# Antibody variants against a cupin type-2 domain-containing protein

Target, whose residues carry no prefix: MKTFKMISISLLGLFLALSANVRAQDPITAAPNVYKKVILDNDKVRVMQVEFAPGDVAPWHSHPDHFAYALTDGKLEITDKDKSPVVAEIKAGEALFLNATTHMAKNIGETTLKMIVTELKATKKN

Starting Fv, numbered sequentially along its heavy (H:) and light (L:) chains: VH: EVQLVQSGAEVKKPGASVKVSCKASGYNFTKYIMHWVRQAPGQGLEWIGGIFPAFDLAVYRRKFQGRVTMTADTSTSTVYMELSSLRSEDTAVYYCARLTPFTENDVWGQGTLVTVSS VL: DVQVTQSPSSLSASVGDRVTITCRSSQSYTFSGDDNFLSWYLHKPGKAPQLLIYEASTRASGVPDRFSGSGSGTDFTLTISSLQPEDFATYYCMQDYPMTFTFGQGTKVEIK

All structures and binding outcomes here are computed predictions, not laboratory measurements.

## M to F at position L:99

L:M99 rests against F67. How does binding shift, if at all, with phenylalanine here?

Predicted binding shifts upward, and this variant becomes the current lead. L:F99 keeps F67 and also reaches Y69 and I116, so the broad ring probably fills this hydrophobic patch better than a flexible methionine.

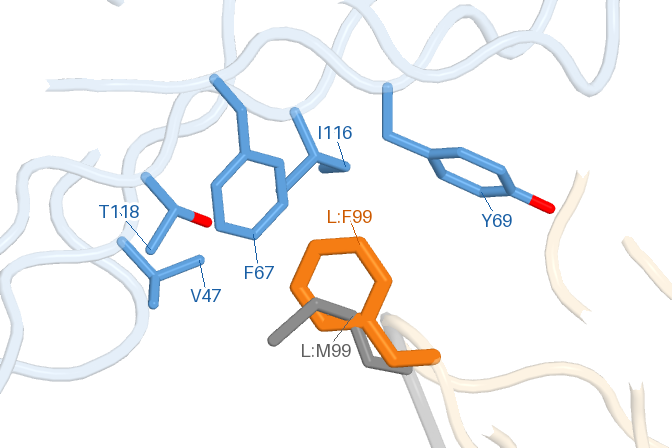
M to F at position L:99 beside F67, Y69 and I116, with the old side chain gray, the new one orange and target residues blue. In every panel, a dashed line is a polar contact in that particular model; the text goes by what most predictions agree on, which may be fewer bonds.

## F to I at position H:55

H:F55 lies against F67 and F97. Does isoleucine make this a better binder?

Yes, a far better one by prediction, and the change is kept. H:I55 touches only F97, but nearby H:F52 gains L96. The smaller side chain may give that neighbouring ring room to settle.

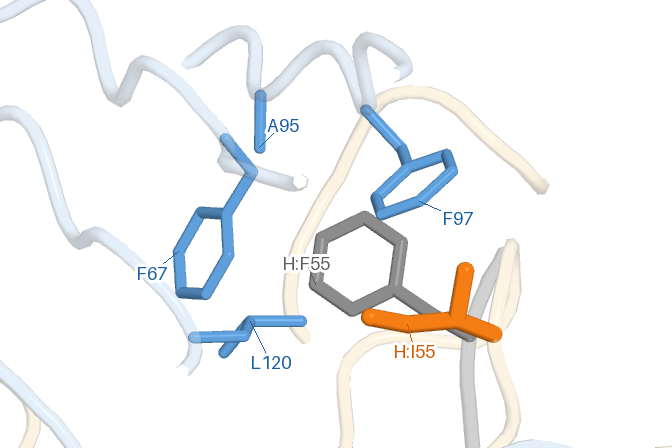
F to I at position H:55, with F67 and F97.

## T to D at position H:103

H:T103 just grazes A92. What would aspartate do to target engagement?

Predicted engagement is much weaker, so threonine stays. H:D103 sits more closely against A92, but H:K31 loses its packing with E94, and H:F52 loses L96. A carboxylate may be costly beside a nonpolar residue and near the acidic E94.

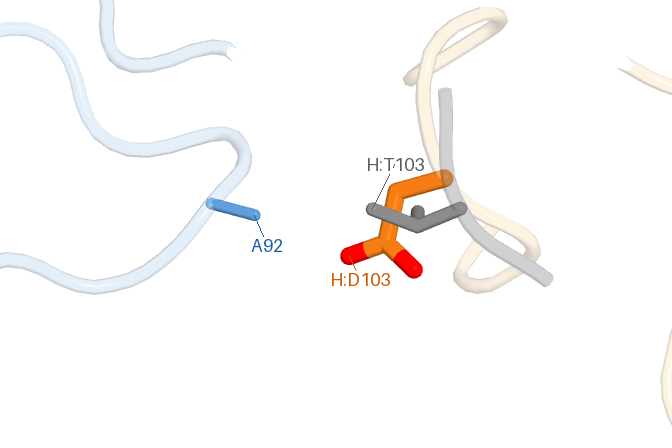
T to D at position H:103, with A92.

## F to Y at position L:31

L:F31 nestles among Q49, E51, L71, K114 and I116. Which way, if any, does tyrosine shift binding?

Sharply downward in the prediction, and the current lead stands. L:Y31 hydrogen-bonds to the backbone of V50 and M115 and loses E51, while H:Y32 gains a hydrogen bond to E94. The new bonds may not repay the cost of stripping water from the hydroxyl and fitting it in.

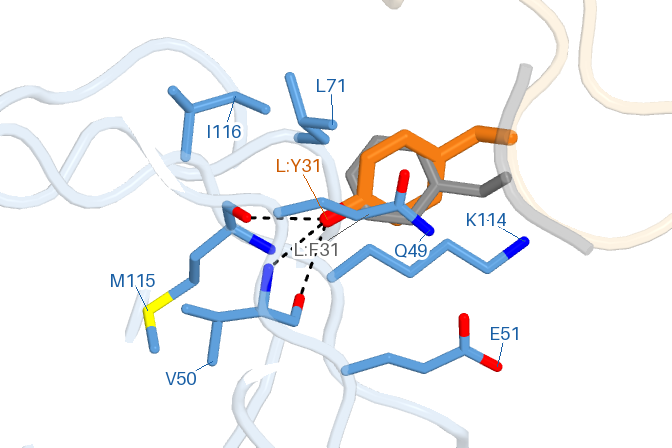
F to Y at position L:31, with V50, E51 and M115.

## F to G at position H:102

H:F102 leans on L71. Is the binder better with glycine?

No, it is predicted to be about the same, and phenylalanine stays. H:G102 scarcely reaches L71 and L:F31 loses I116, but L:Y29 picks up L71 and H:Y32 hydrogen-bonds to E94. The gains may offset the losses.

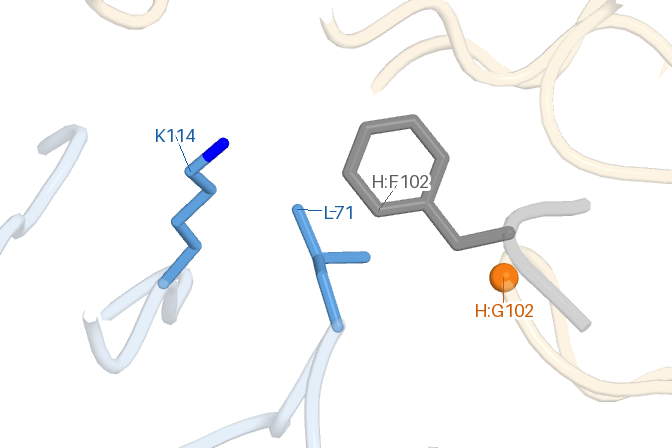
F to G at position H:102, with L71 and K114.

## F to I at position H:52

H:F52 spans F67, A95, L96 and F97. What do you expect isoleucine to do to engagement?

Computed engagement falls steeply, and the change is dropped. H:I52 retains only F67, which H:L57 no longer touches. Hydrophobicity alone seems insufficient without the ring's breadth.

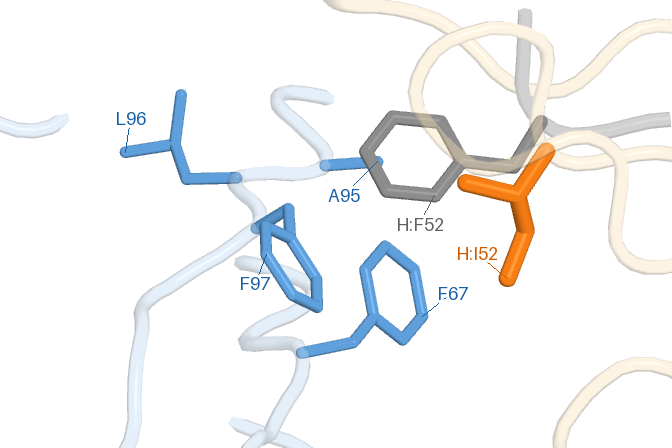
F to I at position H:52, with F67, A95, L96 and F97.

## K to G at position H:31 and F to L at position H:52

H:K31 lies against E94 and shares a backbone hydrogen bond with A95, part of the patch that H:F52 covers. How does binding shift with glycine and leucine in their places?

Modelled binding shifts far downward, and neither is kept. H:G31 preserves the backbone bond but loses E94, while H:L52 loses L96 and F97. Reduced packing is a likely cause, though the two effects cannot be separated.

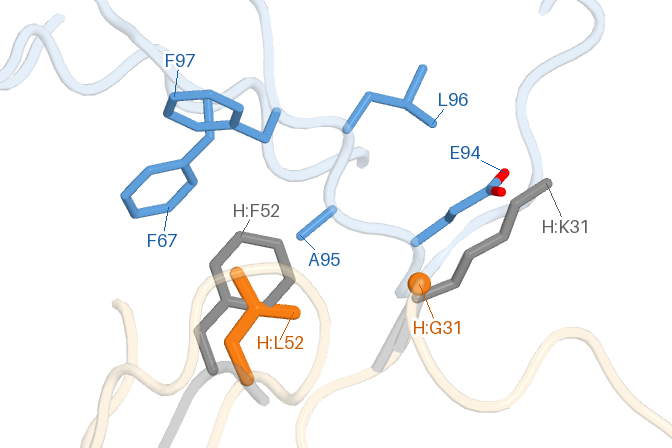
K to G at position H:31 and F to L at position H:52, with F67, E94, A95, L96 and F97.

## L to D at position H:99

H:L99 only brushes Y69. Does aspartate improve the binder?

No, the prediction is far worse, so leucine stays. The variant cannot be placed reliably on the target, leaving no contacts to interpret. Leucine may support the shape of its loop in a way a charged residue cannot.

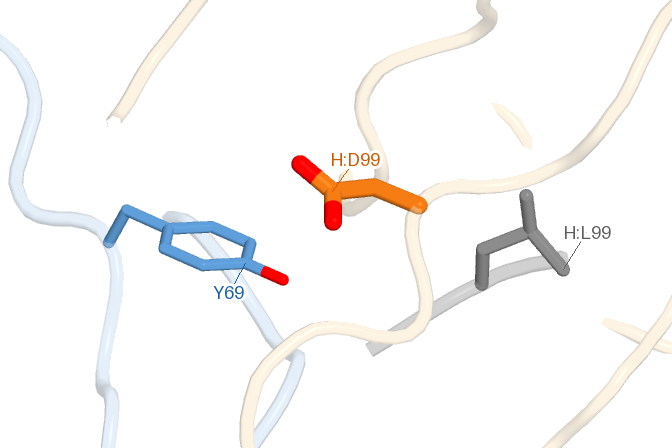
L to D at position H:99, with Y69.

## Y to F at position L:29

L:Y29 makes glancing contact with I39, Q49 and I116. What follows for engagement when phenylalanine replaces it?

Stronger engagement is predicted, and this variant becomes the current lead. L:F29 settles against I39, L71 and I116, and H:Y32 gains a hydrogen bond to E94. Without its hydroxyl, the ring probably sits more easily among these aliphatic side chains.

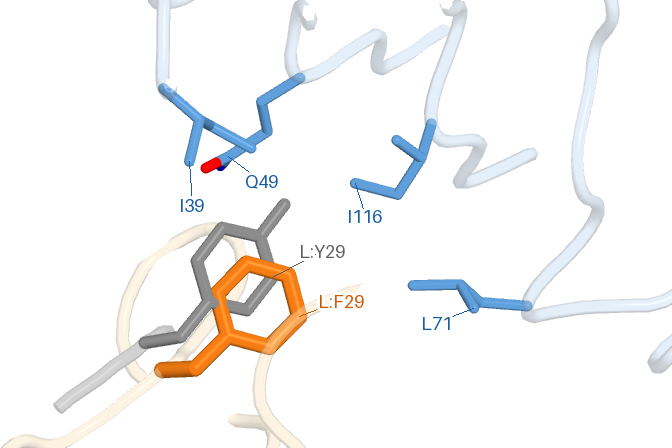
Y to F at position L:29, with I39, L71 and I116.

## F to K at position L:31 and S to D at position L:32

L:F31 now touches Q49, E51, L71, K114, M115 and I116, while L:S32 hydrogen-bonds to E51. Can you tell how binding shifts with lysine and aspartate?

It is predicted to drop sharply, and both changes are set aside. No dependable bound structure emerges. Plausibly, lysine sacrifices the ring's packing and brings positive charge near K114, while aspartate repels E51; either or both could be responsible.

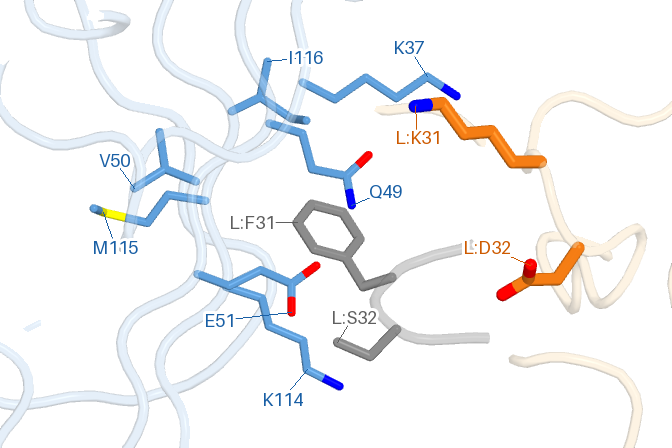
F to K at position L:31 and S to D at position L:32, laid onto the current lead's pose, with E51, K114 and I116.

## P to L at position L:98

L:P98 lightly touches I39 and I116. Would leucine make a better binder?

No, a worse one by prediction, and proline remains. L:L98 presses against I39, but H:F102 loses A92 and G93. Proline's rigidity may hold the loop in a shape that suits the wider interface.

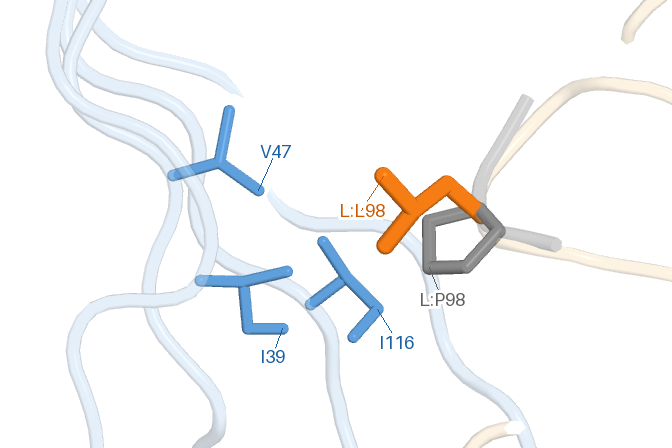
P to L at position L:98, with I39, V47 and I116.

## K to H at position H:31 and F to Y at position H:102

H:K31 meets E94 and A95, while H:F102 now covers Y69, L71, A92 and G93. What consequence would histidine and tyrosine have for engagement?

Predicted engagement weakens, and the current lead stands. H:H31 keeps the backbone bond but trades E94 for L96, H:Y102 loses A92 and G93, and H:Y32 loses its bond to E94. New contacts from H:I33 to A95 and L:P98 to I116 apparently do not compensate. Neither change can be blamed alone.

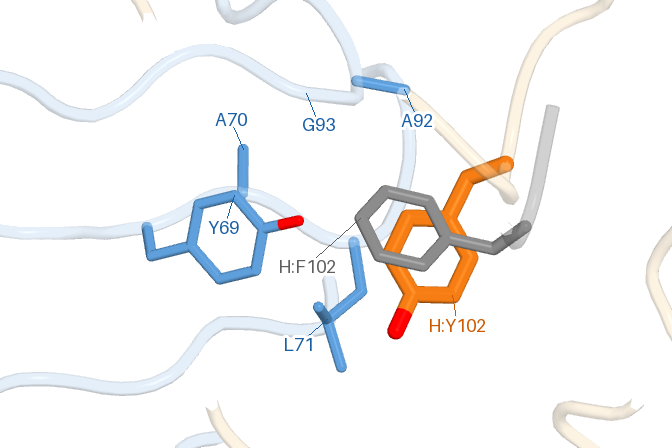
F to Y at position H:102, with Y69, L71, A92 and G93.

## F to S at position H:52

H:F52 still bridges F67, A95, L96 and F97. Where does binding move, if anywhere, with serine?

Far downward, as computed, so the ring stays. H:S52 touches only F67, H:L57 loses F67, and H:Y32 loses its bond to E94. There are gains elsewhere, including a salt bridge from H:K31 to E94, but the lost aromatic surface probably outweighs them.

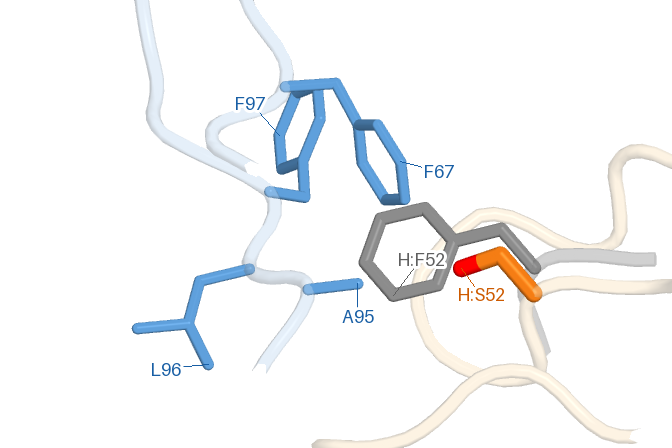
F to S at position H:52, with F67, A95, L96 and F97.

## K to R at position H:31 and D to F at position L:96

H:K31 contacts E94 and A95, whereas L:D96 has no lasting contact with the target. Do arginine and phenylalanine make a better binder?

Yes, they are predicted to, and both are kept. H:R31 retains the backbone bond, forms a salt bridge with E94 and reaches the target's L96. L:F96 meets Y69 and I116, and L:P98 closes onto I116. Meanwhile H:Y32 loses its bond to E94, L:F29 loses L71 and L:F31 loses I116. The charge pairing, the added ring or both may explain the gain.

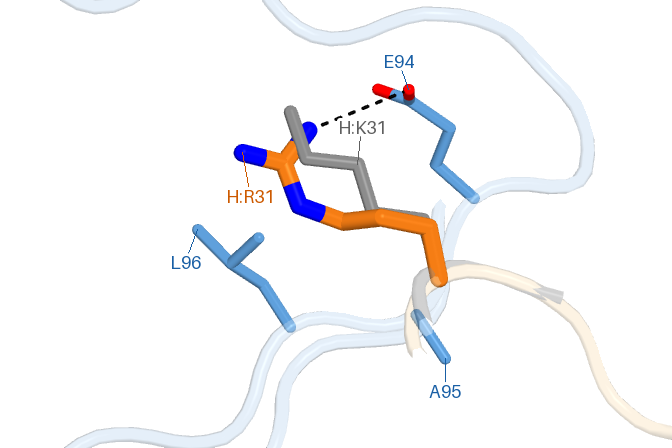
K to R at position H:31, with E94, A95 and L96.

## What does this target want from a binder?

The best design overall carries H:R31, H:I55, L:F29, L:F96 and L:F99, and is predicted to bind far better than the start.

Its sequence: VH: EVQLVQSGAEVKKPGASVKVSCKASGYNFTRYIMHWVRQAPGQGLEWIGGIFPAIDLAVYRRKFQGRVTMTADTSTSTVYMELSSLRSEDTAVYYCARLTPFTENDVWGQGTLVTVSS VL: DVQVTQSPSSLSASVGDRVTITCRSSQSFTFSGDDNFLSWYLHKPGKAPQLLIYEASTRASGVPDRFSGSGSGTDFTLTISSLQPEDFATYYCMQFYPFTFTFGQGTKVEIK

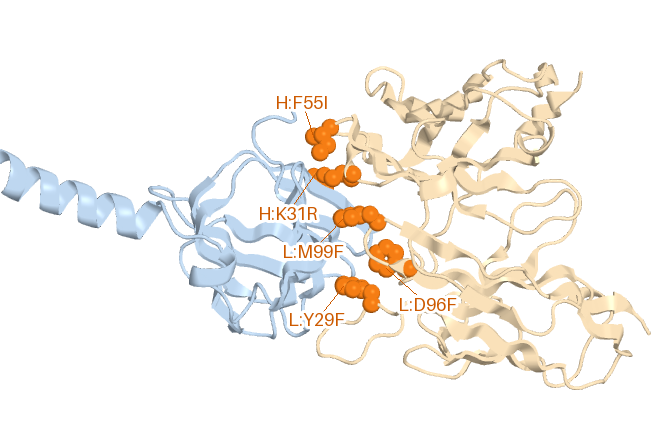
The final complex, with the target pale blue, the binder pale orange and side chains that differ from the start as orange spheres.

The predictions favor nonpolar rings laid across the target's strands: H:F52 over F67 and A95 to F97, L:F31 between Q49, L71 and K114, L:F29 against I39, and L:F99, accompanied by L:F96, on Y69 and I116. Yet a ring is not favored everywhere. Isoleucine does better at H:55, and glycine does about as well at H:102.

Around this core, the favored design pairs H:R31 with E94, L:S32 with E51 and L:D35 with K114, and keeps proline at L:98. The predictions argue against shrinking H:F52, adding ring hydroxyls at L:29 or L:31, and placing aspartate at H:99 or H:103.